# An antibody Fv against a bacterial rhodanese domain

A glutamine in the loop just past a helix marks this site on a bacterial rhodanese domain-containing protein, with small alanines on one side and a valine and proline on the other. All structures and binding effects described here are computed, with no measurement behind them.

Target: MHKTISTEELKKKLDARGADFILVDVLSKEKYAARHVPGAKNIPETPDYAKTFEAALQVPKETEIAVYCSSSTCHASVRAADTLEKAGYTNVLHYKDGIAGWEQAGLAFTPAE

Starting Fv: VH: QVQLVQSGAEVKKPGSSVKVSCKASGYTFTAYPMHWVRQAPGQGLEWIGYIFLVLDEIEYNQKFKDKATITADESTNTAYMELSSLRSEDTAVYYCARNGYGLAYWGQGTLVTVSS VL: DIQMTQSPSTLSASVGDRVTITCSASSSVRFLHWYQQKPGKAPKLLIYTRSRLQSGVPARFSGSGSGTEFTLTISSLQPDDFATYYCHQYFYLPYTFGQGTKVEVK

A model of the two together, with the target as the first chain:
């Protein structure tokens, strides 16, 4: 069972622009390019996700990381969170509501429309 | 142990092109981004772009998007950067670098000199 | 683009001095790294993620700061430390370097 983060908590962390918080969108490159939560890094789900993630970010395992996908019914983000925890990342959060939750809160995406 | 070995120095005329190579060993070539960085004589470091094969991803600094073309050959573990329409201000040392925490592994550099 | 401005551009110092180099970002950055470069050589990573020492780097080097203001400190300058130092942000594209700080013999 993964720790979760709400839309309000996520917005607060992103607004603070803290050096140690990372937001990861696990959706395809195409979906990320179409729209994503501002400040998110795209690391699409791959067969060896923990290895790809480590290579992409190269951050300490205690780094605070939130992962998300399209909605609370999207399983890619929970799989990603589970994989990262098993690989030794100690501070993984699941943004369960994802794109849908961000939209429901009326918050802006990148790219802006 | 990670090694990045670059092609030798080049002297080129304005308007021509050059392709610099970076042969990697000691790690799974496709699994990590390969970066390119330039340093003009007496100047600082500038990031050009990277190629990250496992994600099918190539990214450029917009300053260099029309100047540099980054490619790779998985069969030879070699990254390439081609510079087109060379001008005298393109004279620089060009480095390849692989990430770790930061840019942890660097090639020896390739001097490209553009002169009439 | 996030601009990284180092201060000073050149610093004259003697062996044993405490040396401080600053790096200012035009907006908040997440990953700030420091590199050392000697003439004719490739850069060498010293500090990653603001304050973490790369393997093999002497303990006299330290990094600090957050947000937009960062420092590299050499607690007691050694002969091997005369070089040019660069800061580098590695999260927001394009990844940008500071212009460099040359530390030279007084």

Numbering is sequential along each chain, without an antibody scheme. At the start, the heavy chain covers the target's helix around A55 and reaches that glutamine, Q58, while the light chain meets target I22, K41 and the flanking loops. Each trial mutates the incumbent, the best design so far.

## Trial 1: heavy-chain E57->K

Once heavy-chain E57->K is made, the predicted interaction with the target strengthens. The CDR-H2 glutamate only grazes target K29, whereas lysine lies against target N42 and hydrogen-bonds to its side chain and backbone. Heavy-chain D56 also gains a salt bridge to K29. The gain plausibly comes from placing a long donor within reach of N42. K57 is kept.

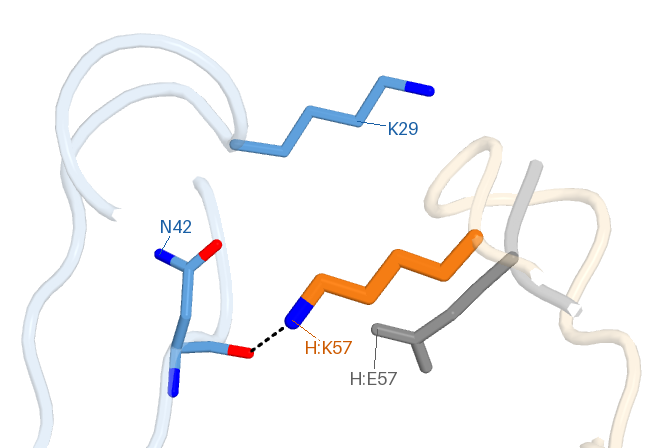
Heavy-chain E57->K beside target K29 and N42, with the old side chain gray, the new one orange and target residues blue. Only one of the repeated predictions is pictured each time, with dashes for its possible hydrogen bonds; the text follows the consensus of the predictions, so the two can differ.

## Trial 2: heavy-chain N99->R and Y101->W

Under heavy-chain N99->R and Y101->W, both in CDR-H3, predicted affinity goes down. Arginine moves the hydrogen bond at 99 from the backbone of target A55 to that of A56. Tryptophan stays against target Q58 and adds a backbone hydrogen bond to it, but loses V59. The enlarged loop may fit less well, though neither mutation can be singled out. Both are dropped.

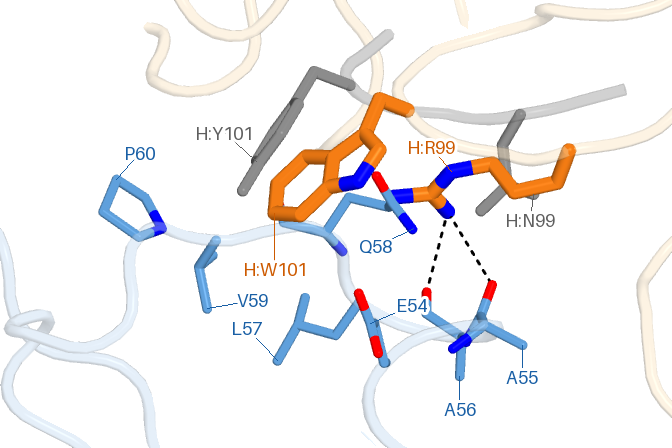
Heavy-chain N99->R and Y101->W along target E54 through P60.

## Trial 3: heavy-chain A31->D and N99->T

Against the target, the variant with heavy-chain A31->D and N99->T is predicted to outperform the incumbent. In CDR-H1, an alanine that skims target A55 becomes an aspartate salt-bridged to target K51. Threonine gives up the hydrogen bond to A55 but rests on Q58, which gains hydrogen bonds from heavy-chain G102 and light-chain Y90. Charge pairing and a better-seated Q58 could each help, and both mutations go forward.

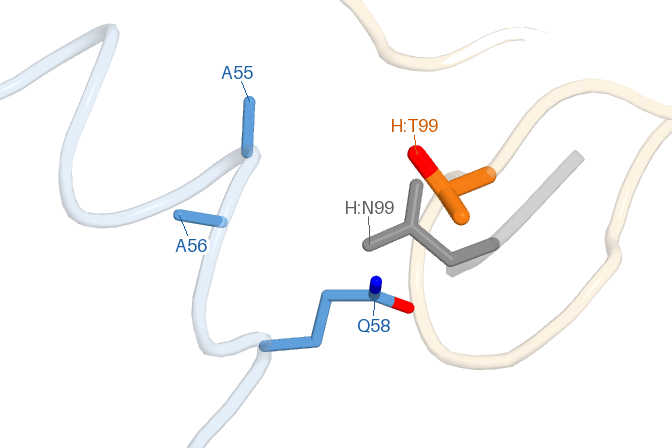
Heavy-chain N99->T near target A55, A56 and Q58.

## Trial 4: light-chain F91->M

With light-chain F91->M in place, the modelled interaction is severely undermined. This CDR-L3 phenylalanine lies against target I22 and K41, and its backbone hydrogen-bonds to K41. The methionine variant cannot be placed reliably on the target, hinting that a flexible chain is a poor substitute for the rigid ring. F91 stays.

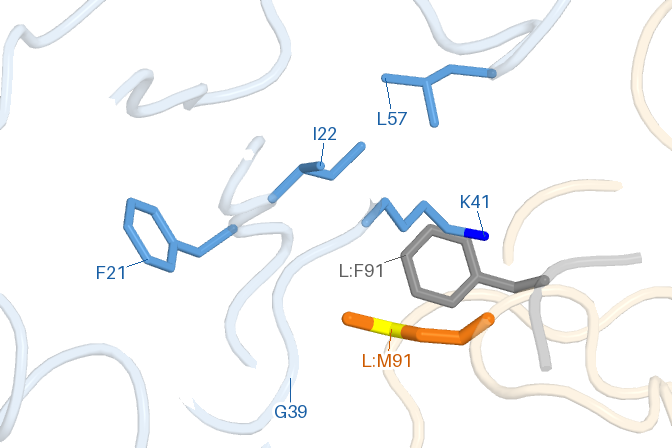
Light-chain F91->M with target F21, I22, G39, K41 and L57.

## Trial 5: heavy-chain D31->Y and P33->A

Under heavy-chain D31->Y and P33->A, computed affinity falls sharply. Tyrosine removes the charge that pairs with target K51, and alanine removes a proline that touches target A55 and may stiffen CDR-H1. No trustworthy complex emerges to separate these effects, and the pair is discarded.

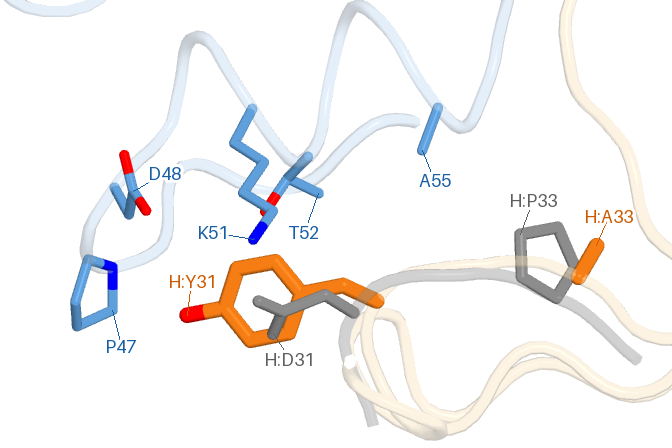
Heavy-chain D31->Y and P33->A near target P47, D48, K51, T52 and A55.

## Trial 6: light-chain F91->E

The light-chain F91->E variant is predicted to perform far worse than the incumbent. The backbone hydrogen bond to target K41 survives, but the packing against I22 and K41 disappears, and no salt bridge replaces it. Despite the nearby lysine, this position seems to need a nonpolar face. F91 is retained.

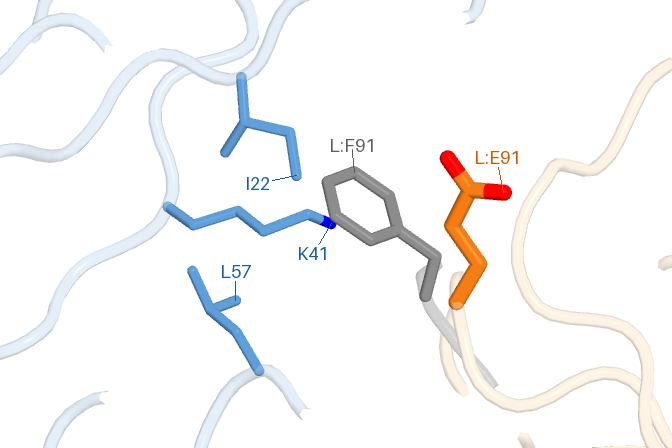
Light-chain F91->E beside target I22, K41 and L57.

## Trial 7: heavy-chain A104->L and light-chain R30->K

Once heavy-chain A104->L and light-chain R30->K are made, the computed interaction is stronger. In CDR-L1, arginine hydrogen-bonds to the backbone of target A19 and F21; lysine bonds to G18 and F21 instead, resting on A19. Position 104 in CDR-H3 makes no lasting target contact with either side chain. These modest differences do not clearly explain the gain. Both mutations are adopted.

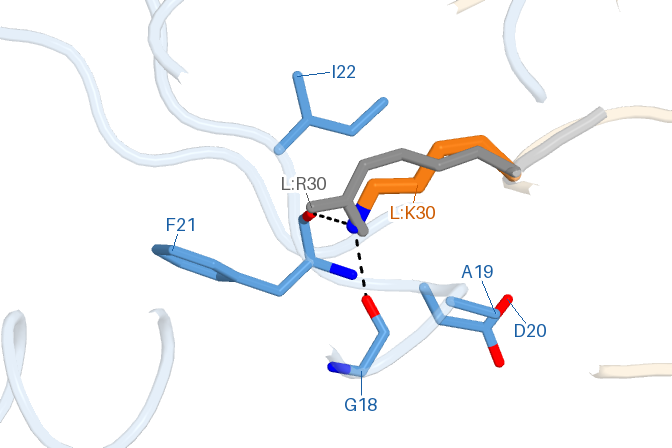
Light-chain R30->K along target G18 through I22.

## Trial 8: light-chain K30->Y

Under light-chain K30->Y, expected affinity declines. Tyrosine spreads over target A19, D20 and F21 and keeps the hydrogen bond to F21, but loses the one to G18. This loop's exposed backbone and acidic D20 may suit a flexible, positive donor better than a ring. K30 remains.

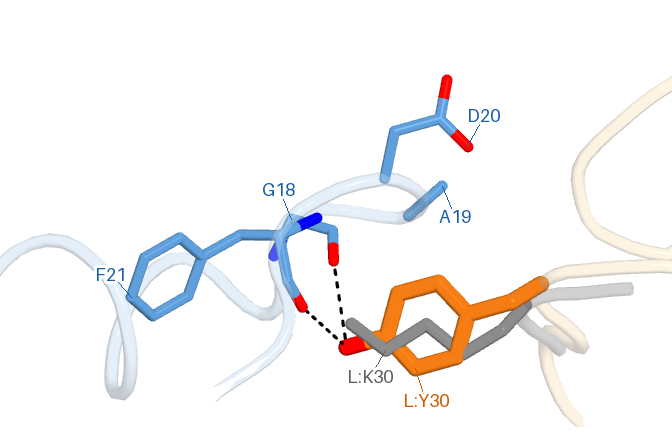
Light-chain K30->Y against target G18 through F21.

## Trial 9: light-chain F31->Y and L32->V

The variant with light-chain F31->Y and L32->V, both in CDR-L1, performs on par with the incumbent in the prediction. Tyrosine loses target I22 but still covers V59 and P60, which may be enough. Neither residue at 32 holds a target contact. The incumbent stands.

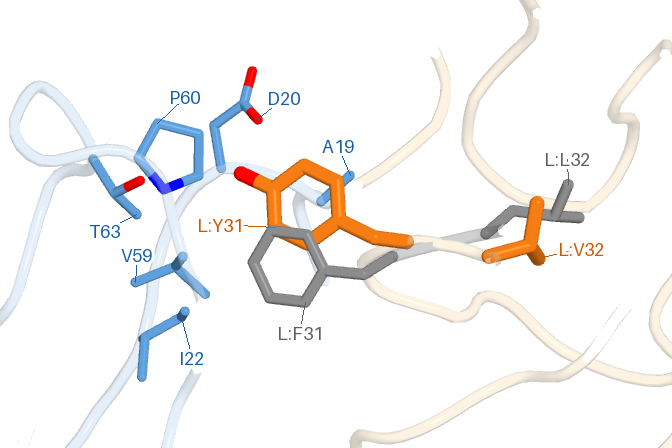
Light-chain F31->Y and L32->V near target A19, D20, I22, V59, P60 and T63.

## Trial 10: heavy-chain Y32->P and light-chain K30->N

After heavy-chain Y32->P and light-chain K30->N, the predicted interaction is much weaker. Proline removes a CDR-H1 ring lying on target K51 and A55, while asparagine may be too short to reach the backbone of target G18 and F21. The resulting complex is too uncertain to apportion blame, and neither mutation is kept.

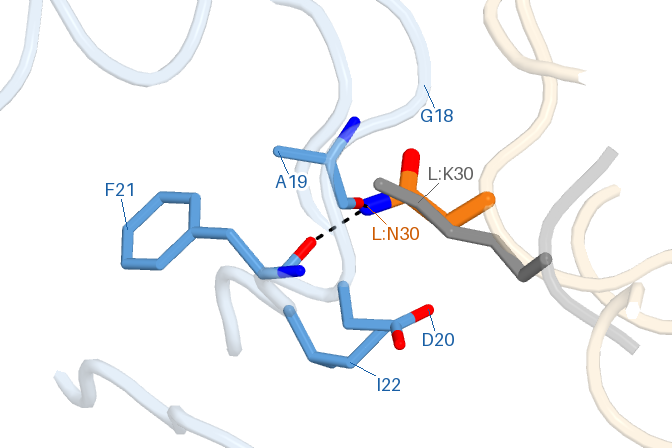
Light-chain K30->N beside target G18 through I22.

## Trial 11: heavy-chain Y101->W

Under heavy-chain Y101->W alone, predicted affinity holds steady. Tryptophan loses tyrosine's hydrogen bond to the target V59 backbone but extends the packing from Q58 and V59 to P60, apparently an even trade. This casts suspicion on N99->R in trial 2, although the background has since changed. Y101 stays.

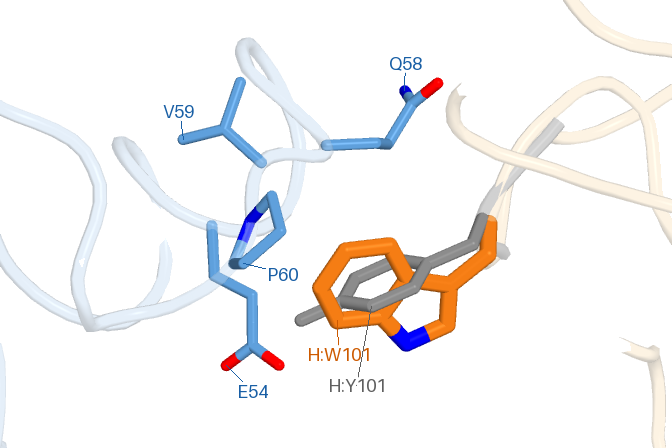
Heavy-chain Y101->W with target E54, Q58, V59 and P60.

## Trial 12: light-chain R50->T and Y95->Q

The variant with light-chain R50->T and Y95->Q is computed to do better than the incumbent. CDR-L2 loses its salt bridge to target D20, CDR-L3 loses Y95's hydrogen bond to target K41, and neither replacement settles against the target. Elsewhere, heavy-chain V54 meets target T46, heavy-chain Y101 meets target E54, and light-chain H33 takes over from Y90 in hydrogen-bonding to Q58. Trimming the large side chains may let the Fv seat more favorably. Both mutations are carried forward.

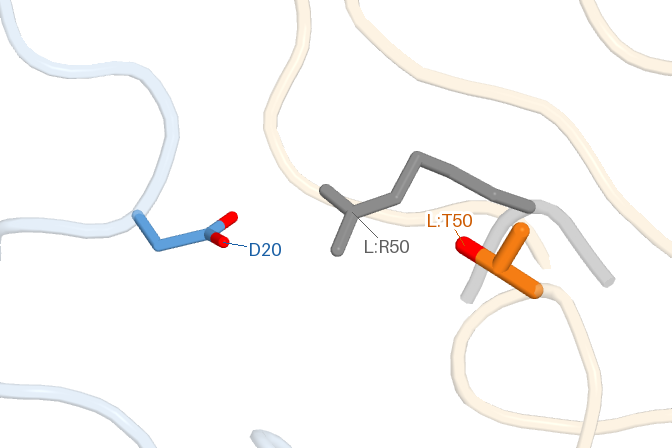
Light-chain R50->T near target D20.

## Trial 13: heavy-chain F52->W and light-chain F91->I

Once heavy-chain F52->W and light-chain F91->I are made, the modelled interaction weakens. The CDR-H2 tryptophan keeps target A55 and A56 and adds T52. Isoleucine retains the backbone hydrogen bond to K41 but loses the ring's packing, which by now spans target I22, K41, L57 and V59. Earlier results at 91 make isoleucine the likelier cause, without isolating it. Both are dropped.

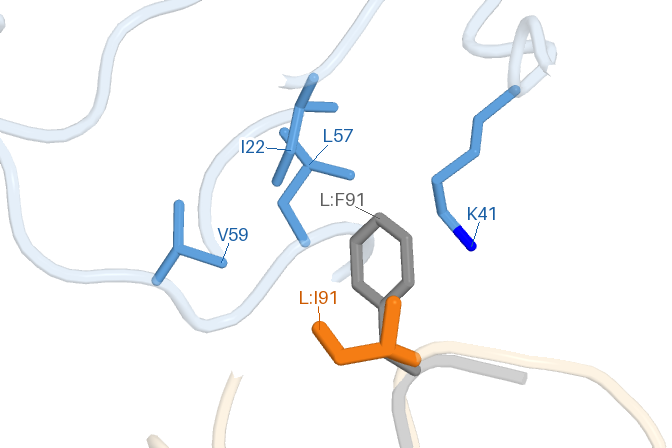
Light-chain F91->I among target I22, K41, L57 and V59.

## Trial 14: light-chain F31->Y and T49->P

Under light-chain F31->Y and T49->P, computed affinity drops. Tyrosine still covers target V59 and P60 and adds a hydrogen bond to D20, but the CDR-L2 proline loses threonine's contact with V59 and P60. Light-chain H33 also releases Q58 and F91 leaves L57, although new hydrogen bonds form elsewhere. Since F31->Y was tolerated in another pairing, proline is the more probable cause. The incumbent is unchanged.

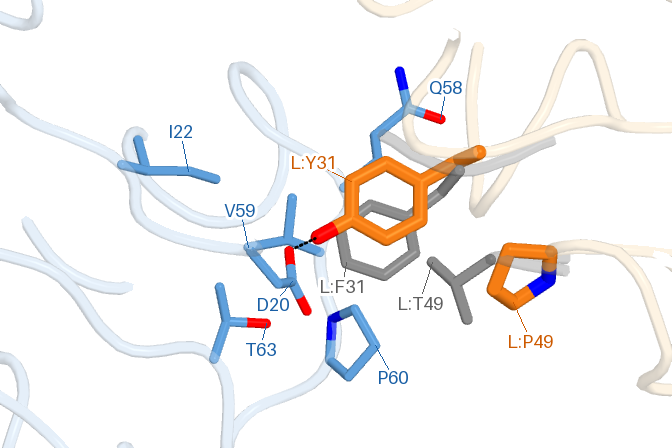
Light-chain F31->Y and T49->P near target D20, I22, Q58, V59, P60 and T63.

## Trial 15: heavy-chain V54->F

The heavy-chain V54->F variant is predicted to fare far worse than the incumbent. In CDR-H2, valine touches target T46, and phenylalanine reaches T52 as well. Across the interface, however, light-chain H33 loses Q58, and light-chain T49 and F91 lose V59. The ring may act as a wedge that shifts the whole Fv. V54 is retained.

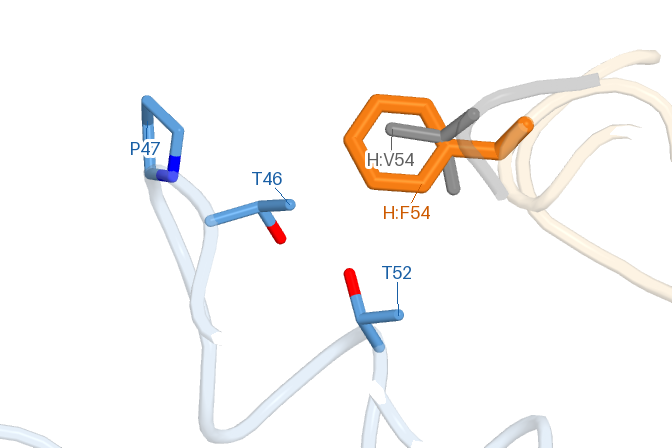
Heavy-chain V54->F beside target T46, P47 and T52.

## Trial 16: light-chain S51->N

With light-chain S51->N, the predicted interaction is about the same as the incumbent's. Neither side chain at this CDR-L2 position makes a persistent target contact, consistent with the indifference. S51 stays.

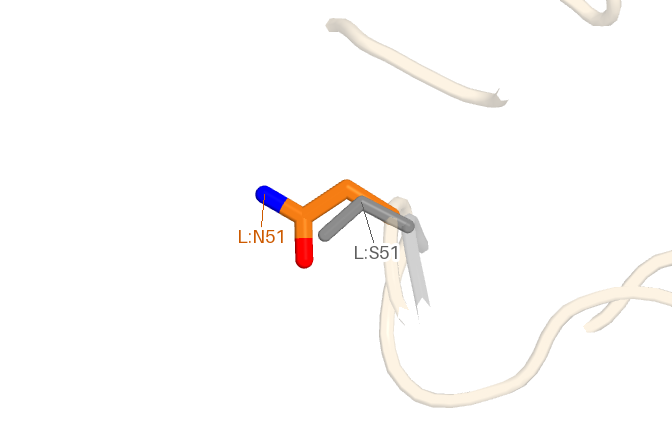
Light-chain S51->N, with no target residue close enough to draw.

## The resulting design

The best design comes from trial 12 and carries heavy-chain A31->D, E57->K, N99->T and A104->L with light-chain R30->K, R50->T and Y95->Q. It is predicted to bind far better than the start, through a confidently modelled interface.

Final Fv: VH: QVQLVQSGAEVKKPGSSVKVSCKASGYTFTDYPMHWVRQAPGQGLEWIGYIFLVLDKIEYNQKFKDKATITADESTNTAYMELSSLRSEDTAVYYCARTGYGLLYWGQGTLVTVSS VL: DIQMTQSPSTLSASVGDRVTITCSASSSVKFLHWYQQKPGKAPKLLIYTTSRLQSGVPARFSGSGSGTEFTLTISSLQPDDFATYYCHQYFYLPQTFGQGTKVEVK

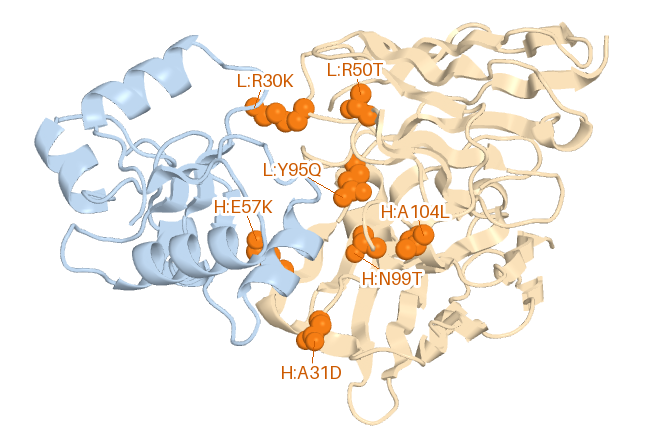
The final complex, with the target pale blue, the binder pale orange and side chains that differ from the start as orange spheres.

## What this target wants

The predictions favor enclosing target Q58 with both chains, using compact heavy-chain T99, an aromatic at heavy-chain 101, the heavy-chain G102 backbone and polar light-chain H33 and Y90. Phenylalanine is preferred at light-chain 91, against target I22, K41, L57 and V59. Light-chain F31 and T49 cover target V59 and P60, while heavy-chain Y32, F52 and L55 cover the helix.

Around the rim, the favored design pairs heavy-chain D31 with target K51, heavy-chain D56 with target K29, and light-chain R52 with target E62. Long, positive donors suit heavy-chain 57, facing target N42, and light-chain 30, facing the loop backbone around target F21.

The models argue against replacing light-chain F91 with a non-aromatic residue, or putting a ring at heavy-chain 54 or light-chain 30. Adding or removing loop prolines also looks risky, though this was only tried alongside other mutations. An extra contact is no assurance of better predicted binding, and the salt bridge to target D20 appears dispensable.